# A minibinder against bacterial valyl-tRNA synthetase

The starting design is a 63-residue minibinder that rests its second and third helices against bacterial valyl-tRNA synthetase. The target sequence shown may be a single domain of the protein.

Target: MDITPLIPEDRQVIDSYGPGRFQIAGITYTGPVLVFPNAVLSWDVAESDDVFSALDPATLGAISAANPAIEVLLLGTGAKTEFVRPSLKASIKQSIGLTPDAMETGAACRTYNILLAEGRRVAAAMMPV

Starting design: MKYSIKEMGERARELYEAGEISEELYKFFIKYLSYDDNGSDELFSEEEVKDQLYLLYIIKFRA

Predicted complex (target, then binder):
């Protein structure tokens, strides 16, 4: 087992973020993303909707399908912390088996990176700033 | 009062020296801040600094 680097080179570390975009492991992504230690996917959510009042938990299905299983889910709510209703968190838990931790996207990026560096099985579903 | 990422680290040191947060949380927060976005001019209130510390405590020590 080779665990010498803080974040192994095959891991999707978040390098930076800015309006409408993320740079992850040297690659730029636009729009909402699902970030896993080994993959980055587009998060298929409608930006014209109020994402965090009407989010369909099915858009997070890839998180429950992850192997190895994800143990921590972060929700990045954009430039500002948005309230995520307890009923929505409960629906997400029922759908994918995880209760998310919601925070503004900058905090989500930093939290994701440090948990990734500790070898935690973390994923982040994030709106860009 | 507003804090840059660097100033959040200085504020956390003050909280640690005052006994308000543990050494373990302080060191973890400093590492967390090292993953900052260099393109951001983001500023944080005292409440936002303490909220981030609280969230990290919960996530790190929730097991």
């Amino acid at each position: 087992m080779d665990i010498t680097p803080l974040i192994p080179e095959d891991r999707q570390v978040i390098d930076s973020y800015g309006p409408g975009r993320f740079q992850i492991a040297g690659i730029t992504y636009t729009g909402p993303v699902l970030v896993f230690p080994n993959a980055v996917l587009s998060w298929d959510v409608a930006e014209s909707d109020d994402v965090f009042s009407a989010l369909d938990p099915a858009t997070l299905g890839a998180i429950s399908a992850a192997n190895p299983a994800i143990e921590v889910l972060l929700l990045g709510t954009g430039a500002k912390t948005e309230f995520v209703r307890p009923s929505l968190k409960a629906s997400i838990k029922q759908s994918i088996g995880l209760t998310p931790d919601a925070m503004e996207t900058g905090a989500a990026c930093r939290t994701y990176n440090i948990l990734l560096a500790e070898g935690r099985r973390v994923a982040a579903a994030m709106m860009p700033v | 009062m507003k804090y840059s990422i660097k100033e959040m680290g200085e504020r956390a040191r003050e909280l640690y020296e005052a006994g308000e947060i543990s050494e373990e949380l302080y060191k973890f927060f400093i590492k967390y801040l090292s993953y900052d976005d260099n393109g951001s001019d983001e500023l944080f209130s005292e409440e936002e600094v303490k909220d981030q510390l609280y969230l990290l405590y919960i996530i790190k020590f929730r097991a």

On binder helix 2, Phe28, Lys31, Tyr32 and Tyr35 gather around target Ile114, and Tyr32 hydrogen-bonds to target Arg110. In the following loop, Glu42 hydrogen-bonds to target Tyr17. Helix 3 sets Leu55 against target Met103 and Ile59 against target Leu115, while its Lys60 and Arg62 form salt bridges with target Glu118 and Asp101, respectively.

Every structure and outcome here reflects how a prediction model sees the interface, and none comes from an experiment. Each mutant is made from the running best and compared with it.

## The binder's tail and the face around target Arg110

What does Ala63Arg do at the binder's C-terminus? The mutant scores above the start and becomes the running best. Alanine has no lasting contact with the target, and arginine only grazes target Arg120, so these contacts do not explain the gain.

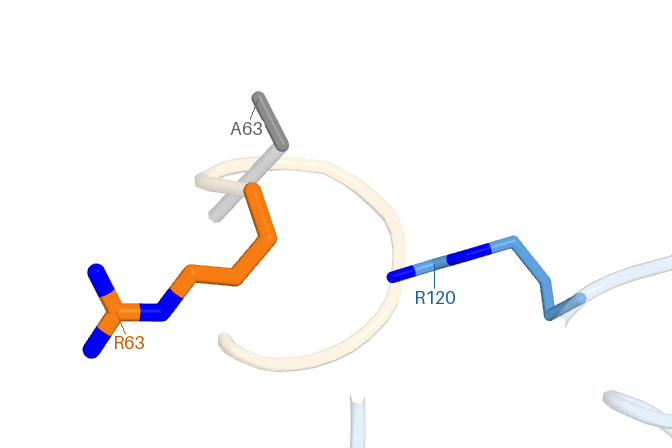
Ala63Arg near target Arg120, with the old side chain in gray, the new one in orange and target residues in blue. Here and below, any dashes link polar atoms that lie close in one sampled model; a bond that most other predictions lack is treated as absent in the text.

How does Asp36Asn fare on helix 2? It is predicted to bind far more tightly and is carried forward. Aspartate forms a salt bridge with target Arg110. Asparagine gives up the charge but stays against that residue, hydrogen-bonding to its backbone and to target Asn113. An amide can donate hydrogen bonds where a carboxylate cannot, which probably suits this site. The binder also shifts: its Lys31 pairs with target Glu118, its Tyr35 meets target Ala117, and its Asn38 bonds to the backbone of target Asp15.

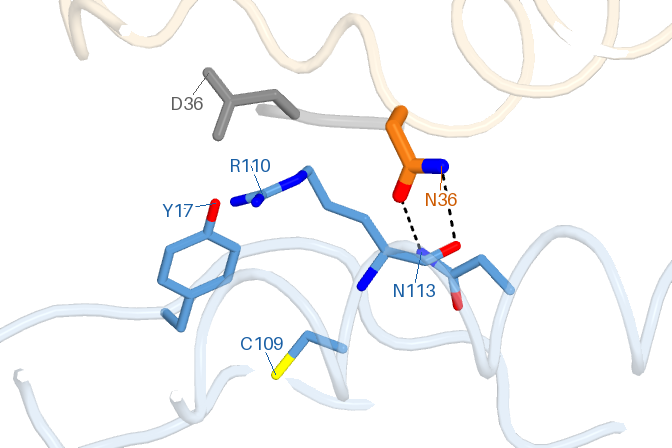
Asp36Asn with target Tyr17, Cys109, Arg110 and Asn113.

What happens with Tyr32Trp, one turn earlier? This mutant scores far below the running best. Tryptophan adds contact with target Ala107 and Thr111 and hydrogen-bonds to Thr111, but tyrosine's hydrogen bond to target Arg110 disappears. Binder Asn36 also loses its backbone bond, suggesting that the larger ring unsettles its neighbours.

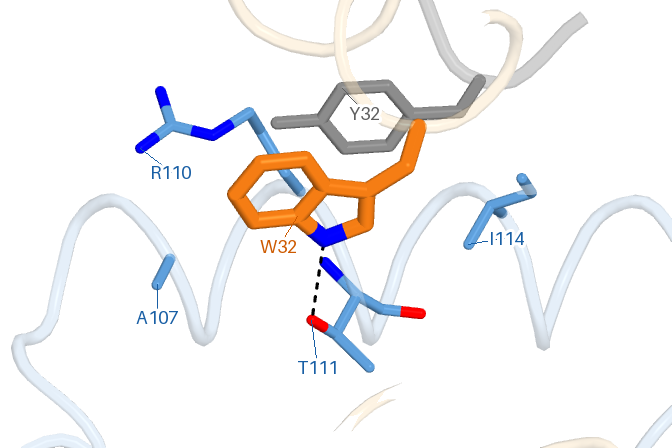
Tyr32Trp among target Ala107, Arg110, Thr111 and Ile114.

## The acidic start of helix 3

What comes of reversing a charge with Asp51Arg? The mutant is expected to be a stronger binder and becomes the running best. Aspartate has no regular partner on the target, and arginine merely brushes target Thr81. Binder Ile59 gains contact with target Asp101, while binder Leu55 loses target Thr111. The benefit may be indirect, as the contacts give no clear cause.

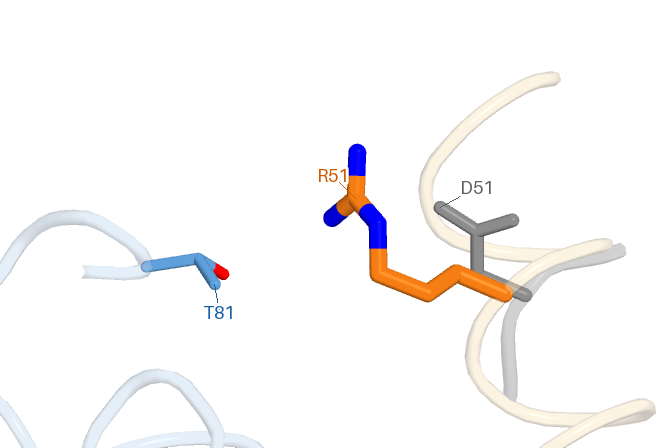
Asp51Arg beside target Thr81.

And the nearby reversal Glu48Arg? It is predicted to bind far more weakly and is set aside. Glutamate sits near the like charge of target Glu104, and arginine turns this into a salt bridge. However, the binder moves, breaking the links from its Lys31 to target Glu118 and from its Tyr32 to target Arg110. The local attraction seems to come at the expense of helix 2.

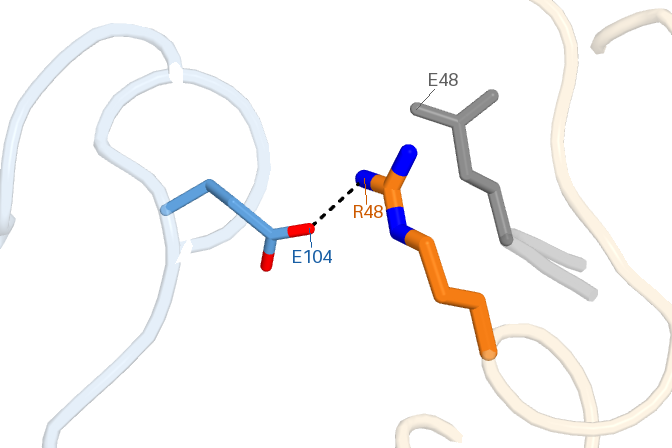
Glu48Arg beside target Glu104.

## The aromatic residues around target Ile114

How does helix 2 respond to Phe28Asp? The mutant scores far below the running best. Phenylalanine lies against target Ile114 and Glu118, whereas aspartate loses that packing and brings a negative charge close to Glu118. The binder shifts, losing its Lys31 salt bridge and Tyr32 hydrogen bond. Repulsion and lost nonpolar surface may both contribute.

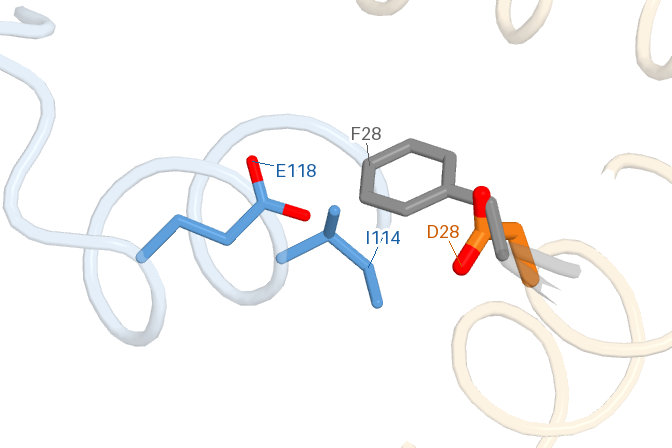
Phe28Asp with target Ile114 and Glu118.

What about Phe28Val, a nonpolar replacement at the same position? A far weaker binder is expected. With the ring gone from target Ile114 and Glu118, the binder can no longer be placed reliably. Valine is probably too short, which suggests that nonpolar character alone is insufficient.

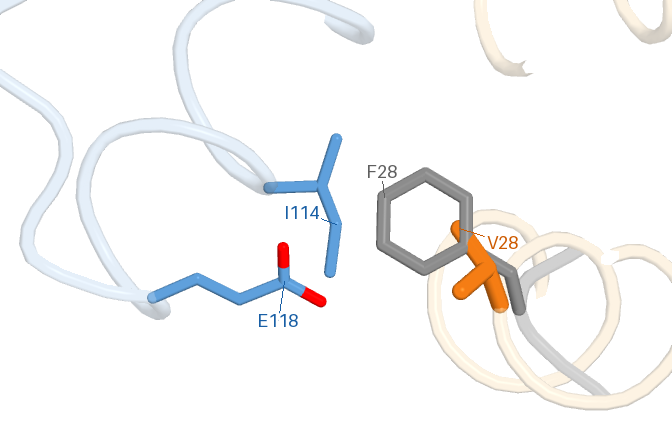
Phe28Val with target Ile114 and Glu118.

Where does Phe28Tyr land? It scores about level with the running best, which keeps phenylalanine. Tyrosine preserves the ring's contacts with target Ile114 and Glu118 and adds a hydrogen bond to Glu118. Binder Lys31 loses its salt bridge to that same glutamate, so the changes may cancel.

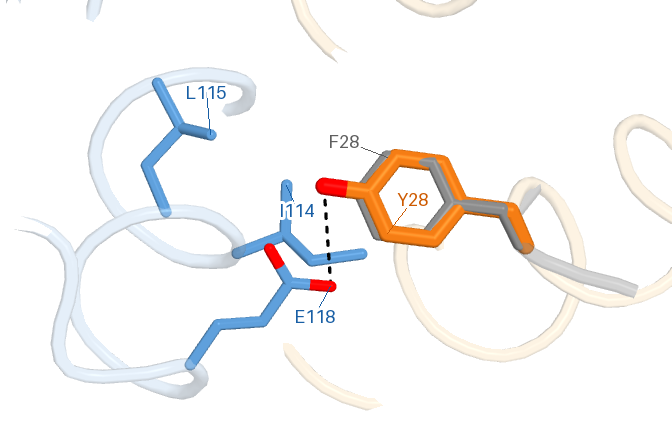
Phe28Tyr with target Ile114, Leu115 and Glu118.

How does Tyr32Trp fare now that the binder carries Arg51? Again, it is predicted to bind far more weakly. Tryptophan trades the hydrogen bond to target Arg110 for one to target Thr111, and the pose shifts. Binder Phe28 loses target Glu118, binder Tyr35 loses target Ala117, and binder Asn36 loses its backbone bond. The ring's broader contact apparently cannot repay these losses.

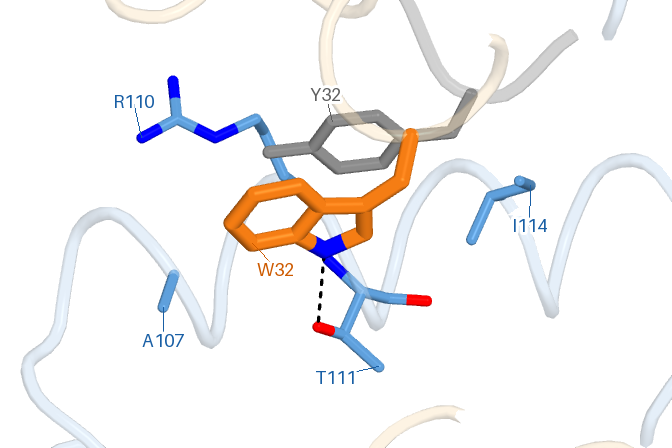
Tyr32Trp with target Ala107, Arg110, Thr111 and Ile114.

## Along both helices and the connecting loop

What does Leu55Ile do on helix 3? This mutant scores above the running best and takes its place. Both side chains rest against target Met103, so the contacts leave the gain unexplained. Isoleucine branches closer to the backbone and may fit the surface more snugly.

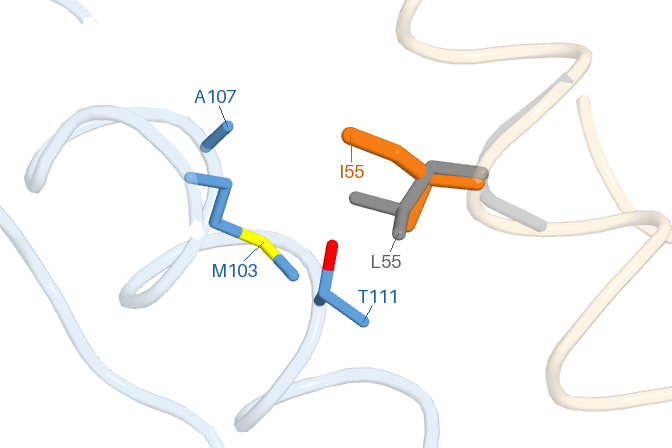
Leu55Ile near target Met103, Ala107 and Thr111.

What follows from Tyr35Arg on helix 2? The mutant is expected to be a far weaker binder. Tyrosine covers target Ile7, Ile114 and Ala117, while arginine finds no stable partner. The binder moves, and its Lys31 loses target Ile114 and Glu118. A flexible, charged side chain is probably a poor match for this nonpolar patch.

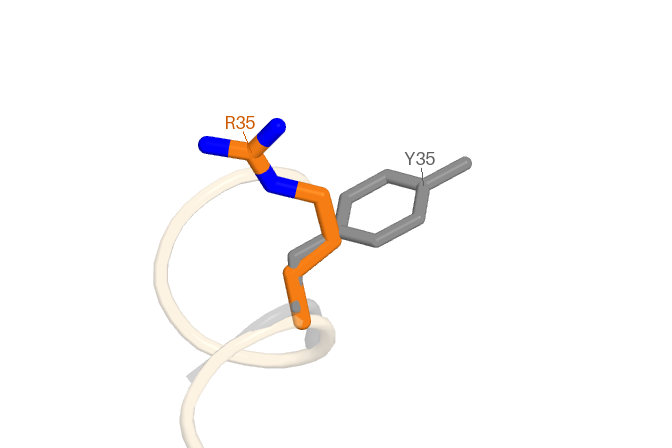
Tyr35Arg, with the old binder overlaid on the new pose and no target residue close enough to draw.

How does the connecting loop take Asn38Asp? It scores far below the running best. Asparagine hydrogen-bonds to the backbone of target Asp15, whereas aspartate only skims target Ser16, Tyr17 and Arg21. Losing the amide's hydrogen-bond donor is a plausible cause.

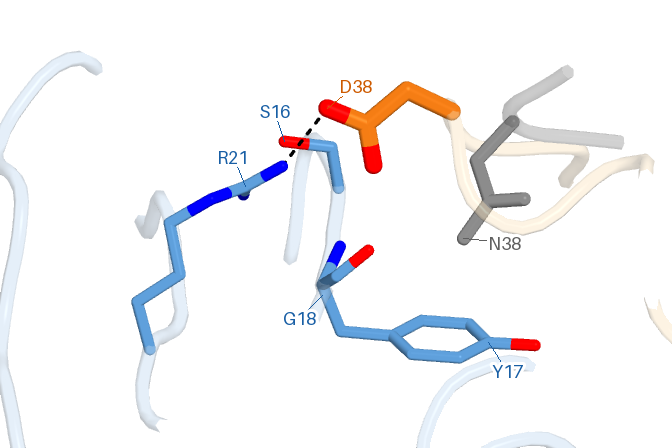
Asn38Asp near target Ser16, Tyr17, Gly18 and Arg21, with the old binder overlaid on the new pose.

What is the effect of Ile59Gly on helix 3? Binding is predicted to be far weaker. Isoleucine sits against target Asp101 and Leu115, and with glycine the prediction settles on no trustworthy arrangement. Removing the side chain likely leaves a gap, and glycine may also loosen the helix.

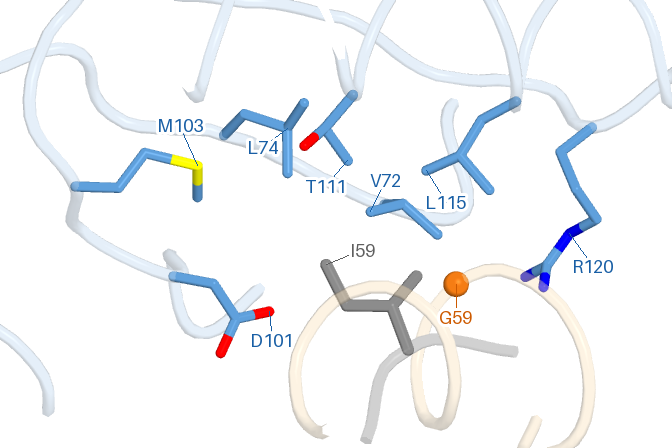
Ile59Gly among target Val72, Leu74, Asp101, Met103, Thr111, Leu115 and Arg120.

How does Phe28Tyr compare once the binder has Ile55? It is again expected to bind about as tightly as the running best, and phenylalanine stays. The ring still meets target Ile114 and Glu118, and its new hydrogen bond to Glu118 again coincides with loss of the binder's Lys31 salt bridge. Binder Gln52 also gains a hydrogen bond to target Arg110, with no evident net benefit.

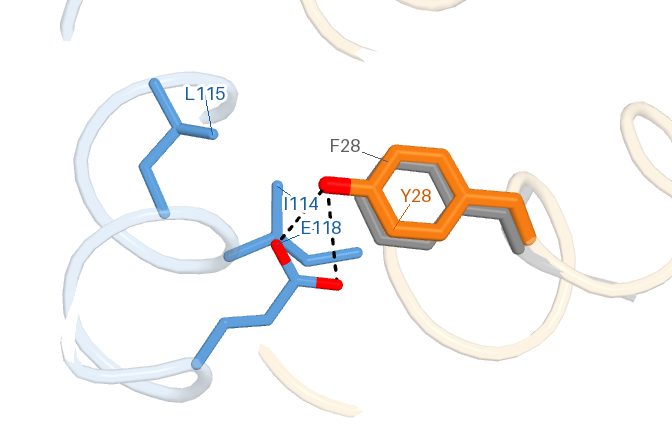
Phe28Tyr beside target Ile114, Leu115 and Glu118.

What does Asn36Trp bring to helix 2? The mutant scores far below the running best. Tryptophan still touches target Arg110 but lacks asparagine's hydrogen bonds to that residue's backbone and to target Asn113. In the binder's loop, Asn38 lets go of target Asp15 and Glu42 of target Tyr17. Bulk appears to be no substitute for a well-placed amide.

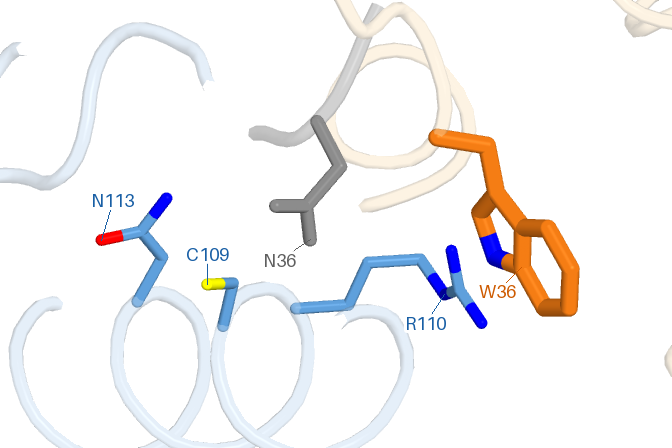
Asn36Trp with target Cys109, Arg110 and Asn113.

## The edge at target Asp101

What happens when Arg63Ala restores the binder's original tail? It is predicted to bind more weakly, so arginine stays. In the running best, Arg63 now forms a salt bridge with target Asp101, while alanine holds no contact. The loss of that pairing probably explains the drop.

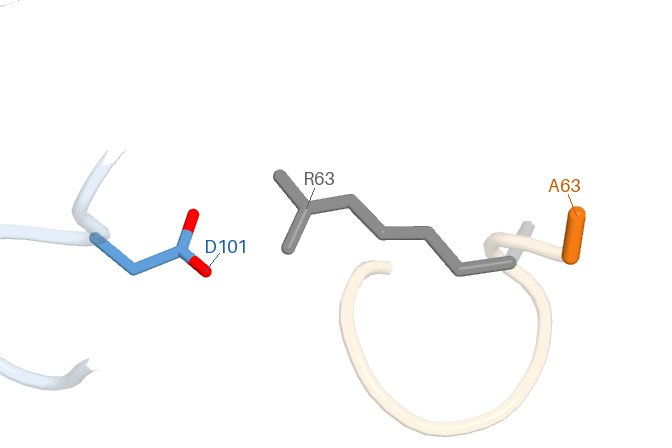
Arg63Ala near target Asp101.

And Arg63Glu? This mutant also scores below the running best. The salt bridge to target Asp101 disappears, and glutamate finds no partner of its own. Since alanine falls short too, the missing positive side chain is a simpler explanation than repulsion.

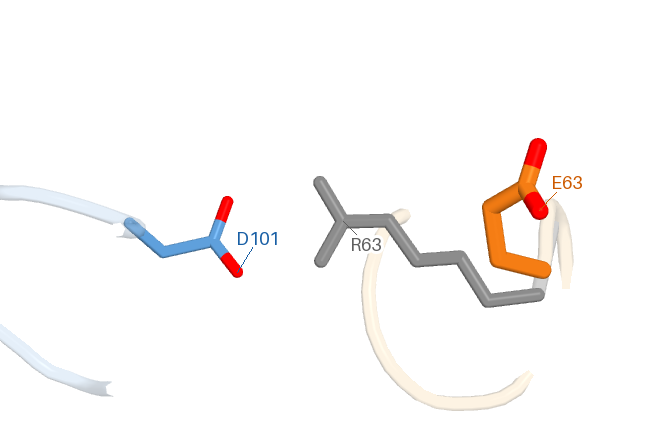
Arg63Glu near target Asp101.

## The whole interface

The best design in the series carries Asp36Asn/Asp51Arg/Leu55Ile/Ala63Arg. It scores far above the start, and its interface is predicted with confidence.

Final design: MKYSIKEMGERARELYEAGEISEELYKFFIKYLSYNDNGSDELFSEEEVKRQLYILYIIKFRR

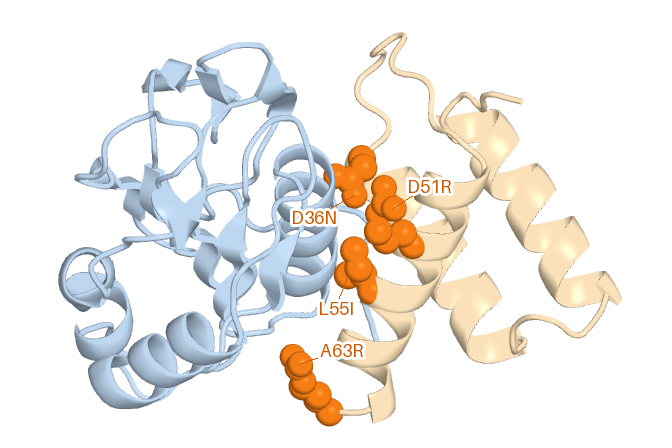
The final complex, with the target in pale blue, the binder in pale orange and side chains that differ from the start as orange spheres.

The predictions favor a binder that surrounds target Ile114 with aromatic rings: phenylalanine or tyrosine at binder position 28, and tyrosine at 32 and 35. They favor asparagine at 36 and 38, where amides hydrogen-bond to the target's backbone. On helix 3, they prefer isoleucine at 55 and 59, against target Met103 and Leu115. Arginine is favored at binder position 63, within reach of target Asp101, and at 51 for less clear reasons.

The predictions argue against small side chains at binder position 28, glycine at 59, tryptophan at 32 or 36, aspartate at 36 or 38, and arginine at 35 or 48. A new salt bridge or a broader contact is best judged by its effect on the whole interface, especially on how helix 2 sits against the target.